Changing a minibinder against a Chitinophaga protein

The target is a DUF6881 domain-containing protein from Chitinophaga.

Target sequence: MRYLKVIWMHNFDDEPQFIYSEIGDDAYELRKVEIYKDRSFGVASQEFEFGGTALADQQIPDVDAIAGDAEFLPKEITRDEFEDVWSGCINYLAKKR

Starting minibinder: RKARELVERIAKLGFWLYGIRRLKGGKPHASPRQIERFRKFVRRKIEKYKDNPEVVELLKELL

Computed backbone of the complex, before any changes:
């Protein structure tokens, strides 16, 4: 299991600035969080989608392939760092009922 | 060739970003919203590489 945080450097309002990805050992994405400039977000898992975010339906490019595009700054993160972001989003959604 | 490798890398990034499956069979496997986001991403790349006709033509194949 691997976890990525990717900073996407752009000035668009309609694309995320931060993308968090949980990647299985088979290189498929299991969970994704997209965070936008205005602090809105999207989340996706195999059972749930919110905010227009969708899991990749192909194997995820490795870190070096992502970094090969200068718009993207990928970094490997810990499970705890990913879980903090994921649970923050899920808790927000649970409060909205 | 180098243009193909660049365009393949761009396509893989787009597939990850928007949840698109188009390399096999040619059919999109994503919501209409995600397909439009992918096309917008590709159009931005076309503008970025507008001075390289070979790259532009290969990028247009993703639309």
């Amino acid at each position: 299991m691997r976890y990525l945080k990717v900073i996407w450097m752009h000035n668009f309002d309609d694309e995320p600035q931060f993308i968090y990805s949980e990647i299985g050992d088979d290189a498929y994405e299991l969970r994704k969080v997209e965070i936008y400039k205005d602090r809105s977000f999207g989340v996706a898992s195999q059972e749930f989608e919110f905010g227009g975010t969708a899991l990749a339906d192909q194997q995820i490019p490795d870190v070096d392939a992502i970094a090969g595009d200068a718009e993207f700054l990928p970094k490997e993160i810990t499970r705890d760092e990913f879980e903090d972001v994921w649970s923050g989003c899920i808790n927000y959604l649970a409060k909205k009922r | 060739r180098k243009a193909r490798e660049l365009v393949e890398r761009i396509a893989k990034l787009g597939f990850w970003l928007y949840g698109i499956r188009r390399l096999k069979g040619g059919k999109p496997h994503a919501s209409p919203r995600q397909i439009e986001r992918f096309r917008k991403f590709v159009r931005r790349k076309i503008e970025k590489y507008k001075d390289n006709p070979e790259v532009v033509e290969l990028l247009k194949e993703l639309l």

All structures and outcomes described here are computed predictions, and none has been measured.

The first round puts glutamate in place of the binder's Arg21 and glutamine in place of Arg33. Arg21, on a strand, forms a salt bridge with target Asp57, while Arg33, in the second helix, grazes target Gly51 and Gly52. The variant is predicted to bind about as well as the starting design, which remains the parent, the best design so far. Glu21 lies against Asp57 despite their like charges, and Gln33 makes no lasting contact, so the salt bridge seems to contribute little.

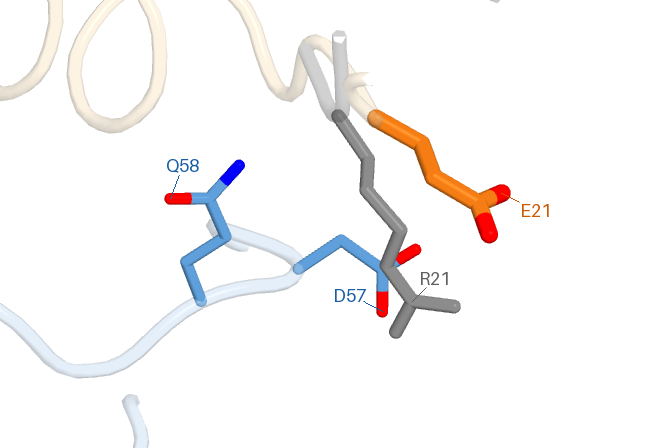
Glutamate (orange) in place of Arg21 (gray), with target Asp57 and Gln58 (blue). These views use one predicted model apiece and draw its polar contacts as dashes; the text follows the consensus of the predictions, so the two can differ.

Round two puts alanine in place of Leu13, valine in place of Ile20 and arginine in place of Lys40. Leu13, in the first helix, rests on target Ile66, Asp69 and Phe72; loop residue Ile20 makes a backbone hydrogen bond to target Gln58; and Lys40, in the second helix, pairs with target Asp14. Per the model, recognition is probably intact, and the parent stays. Ala13 keeps only Phe72 and Val20 skims Gln58, but Arg40 pairs with both Asp14 and Glu15 of the target. Losses and gains may cancel.

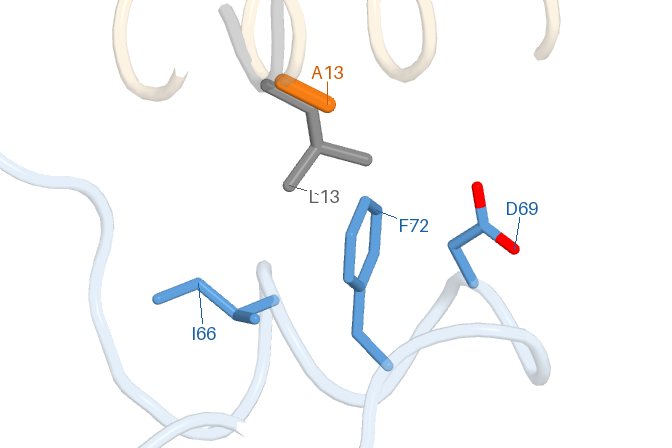
Alanine in place of Leu13, with target Ile66, Asp69 and Phe72.

Round three tries leucine in place of Ile20, the partner of target Gln58, and tryptophan in place of Phe41, which meets target Trp8 from the second helix. The pair reads as a non-event for predicted binding and is not kept. Leu20 only brushes target Asp57, while Trp41 still lies on Trp8, suggesting that either aromatic ring serves.

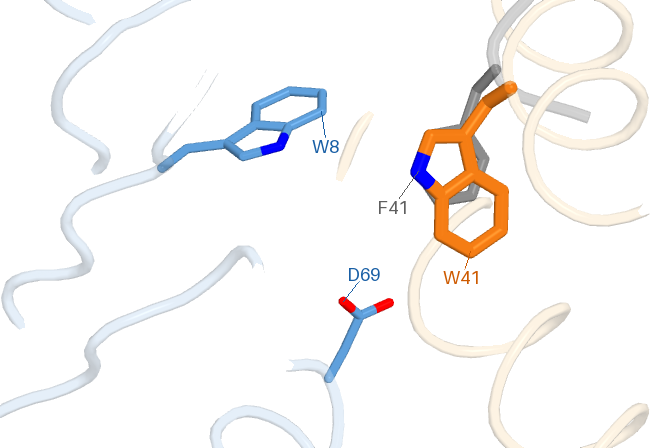
Tryptophan in place of Phe41, with target Trp8 and Asp69.

Round four sets phenylalanine in place of Arg21, which pairs with target Asp57. The computed verdict is neutral, and the parent stands. The ring hardly reaches Asp57, again implying that this salt bridge is dispensable.

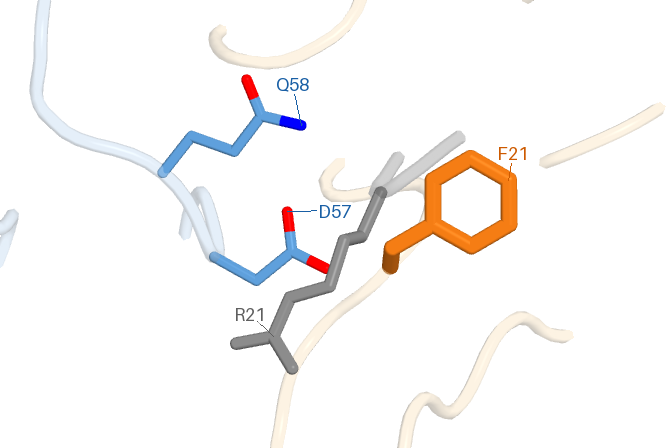
Phenylalanine in place of Arg21, with target Asp57 and Gln58.

Round five puts glutamine in place of Phe15, a first-helix residue lying against target Gln58. As far as predicted binding goes, the change is neutral, and it is set aside. Gln15 only grazes target Ala56 and Gln58, so the ring's packing appears to matter little in this parent.

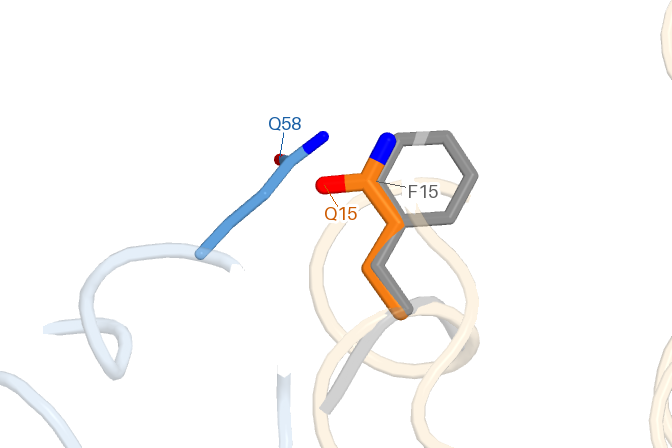
Glutamine in place of Phe15, with target Gln58.

Round six tries methionine in place of Trp16. This first-helix residue nestles among target Val6, Ile19, Ile60, Pro61 and Ile66, and hydrogen-bonds to target Glu29 and, through its backbone, Lys32. The variant is expected to bind about as well as the parent, which is retained. Met16 keeps the backbone bond and the packing with Ile60, Pro61 and Ile66, while binder Tyr18 gains contact with target Trp8. A flexible hydrophobic chain apparently fills enough of the site.

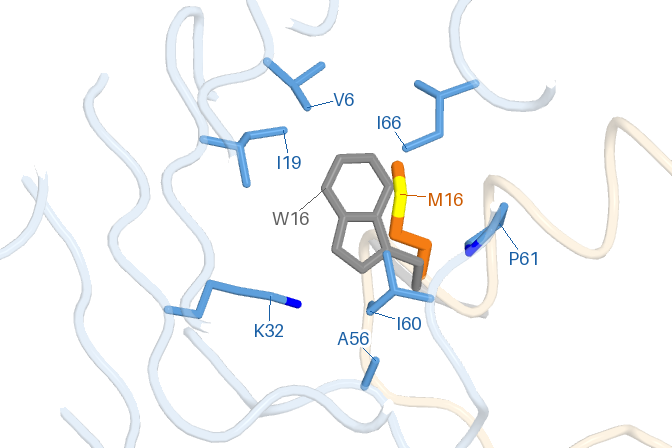
Methionine in place of Trp16, with target Val6, Ile19, Lys32, Ile60, Pro61 and Ile66.

Round seven puts glutamate in place of Lys12, which skims target Pro61 from the first helix, and glycine in place of Ala30, a loop residue without steady target contact. Per the model, the pair probably enhances recognition, and the variant becomes the parent. Neither position gains a contact, although binder Arg21 now leans on target Gln58. The contacts do not explain the gain, and neither change can be credited alone.

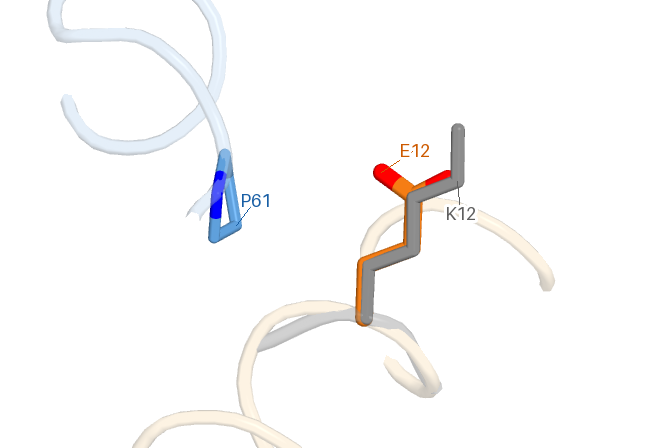
Glutamate in place of Lys12, with target Pro61.

Round eight introduces asparagine in place of Glu12, beside target Pro61, and histidine in place of Leu17, which meets target Trp8 and Phe72 from the first helix. This amounts to a large loss in predicted binding, and both are dropped. Asn12 stays peripheral. His17 leaves Phe72, lies against target Trp8, Pro16 and Ile19, and hydrogen-bonds to target Glu15, Glu34 and, by its backbone, Lys32. A mostly neutral imidazole may not repay the cost of displacing water from those acids, though losing the charge at binder position 12 could also matter.

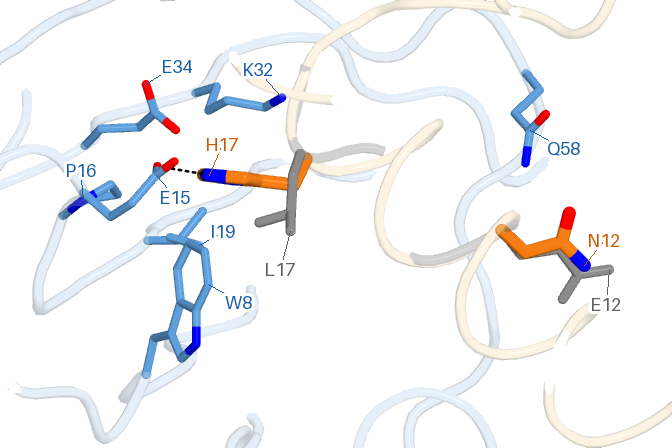
Histidine in place of Leu17 and asparagine in place of Glu12, with target Trp8, Glu15, Glu34 and Gln58.

Round nine sets serine in place of Arg44, a second-helix residue that lies on target Phe12 and forms salt bridges with target Asp14 and Glu15. The computed verdict is a loss, so arginine stays. Ser44 still touches Phe12 but forms neither salt bridge, which points to the value of a long, positive side chain at this acidic loop.

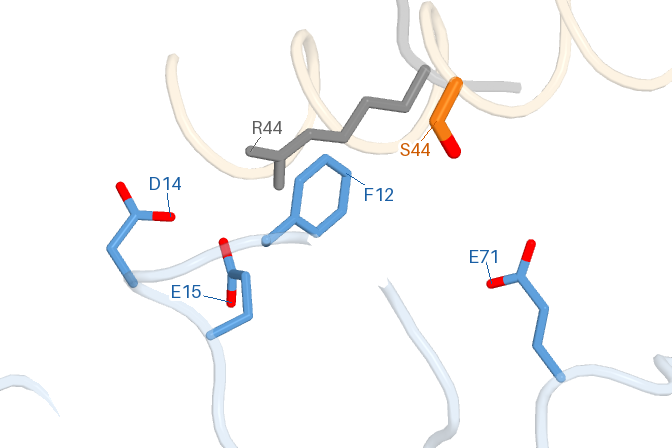
Serine in place of Arg44, with target Phe12, Asp14, Glu15 and Glu71.

Round ten combines tyrosine in place of Phe15, valine in place of Ile20 and asparagine in place of Gln34. In this parent, Phe15 rests on target Gln58, Ile20 brushes target Asp57 and Gln58, and Gln34, in the second helix, hydrogen-bonds to the backbone of target Gly52. For predicted binding the combination is beneficial, and all three are carried forward. Tyr15 and Val20 touch what their predecessors did, and the shorter Asn34 loses the hydrogen bond, so the contacts leave the improvement unexplained.

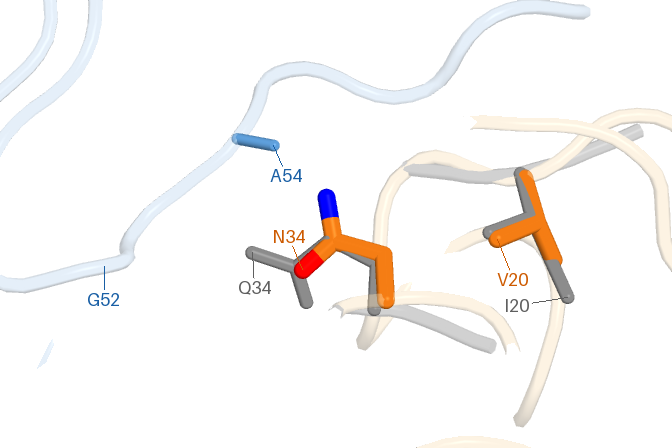
Asparagine in place of Gln34 and valine in place of Ile20, with target Gly52 and Ala54.

Round eleven puts glutamate in place of Arg37, which reaches from the second helix to pair with target Glu15 and hydrogen-bond to the backbone of target Gly52. The variant is predicted to bind worse than the parent and is discarded. Glu37 loses both interactions and brings negative charge close to Glu15, so repulsion plausibly adds to the cost.

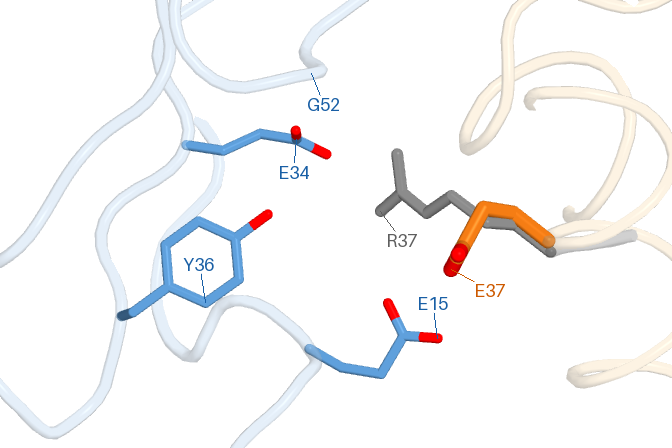
Glutamate in place of Arg37, with target Glu15, Glu34, Tyr36 and Gly52.

Round twelve tries leucine in place of Tyr15, which lies on target Gln58, and lysine in place of Arg44, which engages target Phe12, Asp14 and Glu15. Per the model, the pair probably impairs recognition, and the parent stands. Leu15 scarcely reaches the target. Lys44 keeps arginine's partners, but binder Lys40 loses its salt bridge to Asp14. A weakened charge network, the missing ring or both may be responsible.

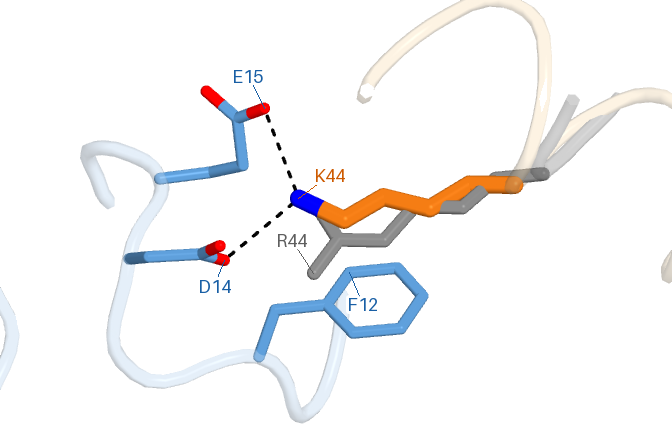
Lysine in place of Arg44, with target Phe12, Asp14 and Glu15.

Round thirteen puts aspartate in place of Asn52, a binder loop residue with no lasting target contact. This comes out as a gain for predicted binding and joins the parent. Asp52 makes no steady contact either, so the interface offers no direct explanation; an effect on the binder's own loop is conceivable.

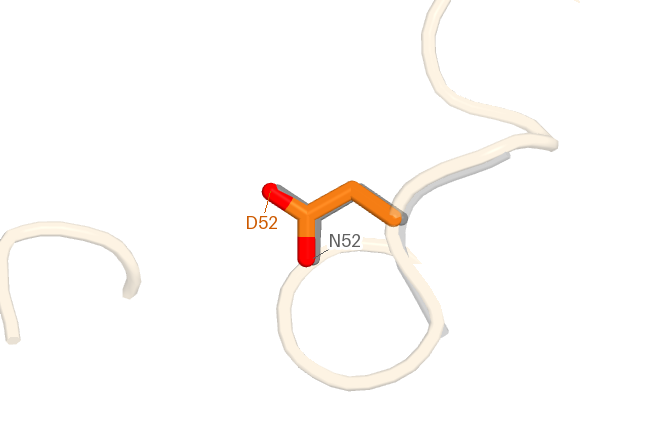
Aspartate in place of Asn52, with no target residue near enough to draw.

Round fourteen changes the first helix, with glutamate in place of Arg9, which grazes target Ala65 and Gly68, and lysine in place of Leu17, which sits against target Trp8 and Phe72. The computed verdict is a gain, and both are kept. Glu9 rests on Gly68. Lys17 runs along target Trp8, Pro16 and Ile19, forms salt bridges with target Glu15 and Glu34, and makes a backbone hydrogen bond to target Lys32, while binder Phe41 picks up Phe72. Histidine reached much the same site, so lysine's full charge and flexible chain may be the difference, although neither change was tried alone.

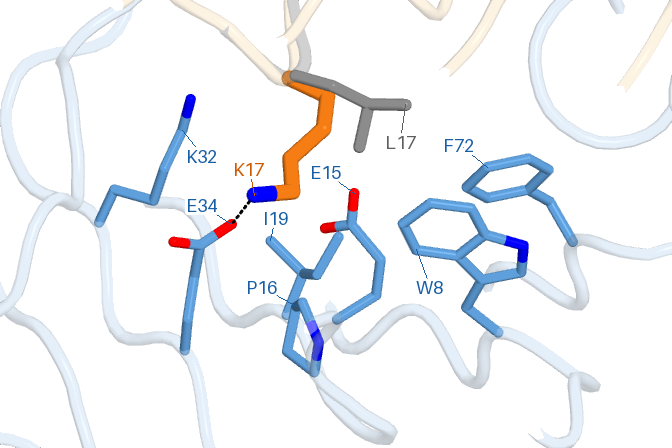
Lysine in place of Leu17, with target Trp8, Glu15, Pro16, Ile19, Lys32, Glu34 and Phe72.

Round fifteen puts histidine in place of Tyr15, against target Gln58, and tyrosine in place of Arg37, which in this parent bonds only to the backbone of target Gly52. As far as predicted binding goes, the pair is strongly detrimental and is rejected. The model cannot place the binder reliably, so no new contacts can be read. Losing arginine's charge and reach may contribute, but His15 cannot be ruled out.

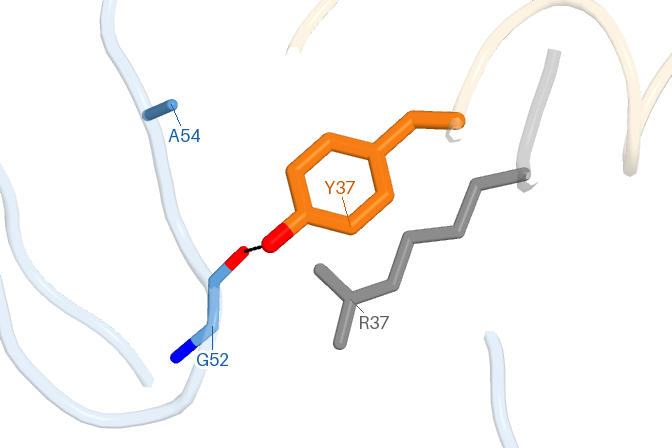
Tyrosine in place of Arg37, with target Gly52 and Ala54.

Round sixteen puts threonine in place of Arg37, the partner of target Gly52, and valine in place of Phe41, which spans target Trp8 and Phe72. The variant is predicted to bind far worse, and the parent is retained. The binder's position is again too uncertain to assign contacts. Both new side chains are short and beta-branched, so they may fall short of the target and destabilize the second helix.

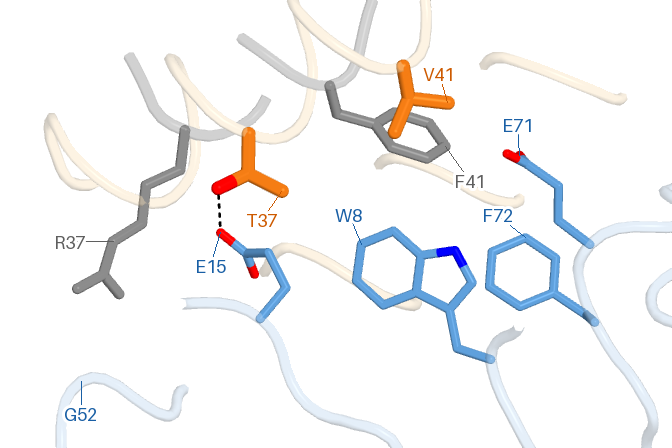
Threonine in place of Arg37 and valine in place of Phe41, with target Trp8, Glu15, Gly52, Glu71 and Phe72.

The best design is that of round fourteen, carrying Glu9, Glu12, Tyr15, Lys17, Val20, Gly30, Asn34 and Asp52. It is predicted to bind far better than the start, with a confidently modelled interface.

Final sequence: RKARELVEEIAELGYWKYGVRRLKGGKPHGSPRNIERFRKFVRRKIEKYKDDPEVVELLKELL

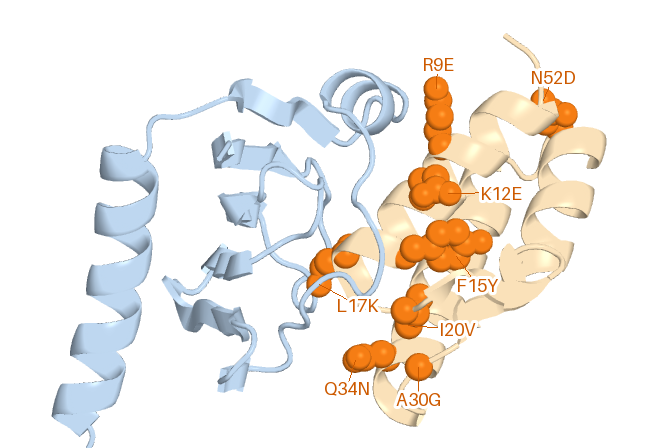
The final complex, with the target pale blue, the binder pale orange and the changed side chains as orange spheres.

The predictions favor a binder that sets long, positive side chains against the target's Asp14, Glu15 and Glu34. Single changes support arginine at binder positions 37 and 44, while lysine at 17 succeeds as part of a pair. Binder Lys40, Lys45 and Lys48 add salt bridges of untested necessity. Hydrophobic packing comes from binder positions 13, 16 and 41, with some latitude: leucine or alanine at 13, tryptophan or methionine at 16, and phenylalanine or tryptophan at 41. Position 21 appears tolerant.

On the binder, the predictions disfavor glutamate at 37 and serine at 44. Less certainly, because the changes came in pairs, they warn against histidine at 17, uncharged residues at 37 and a small branched residue at 41.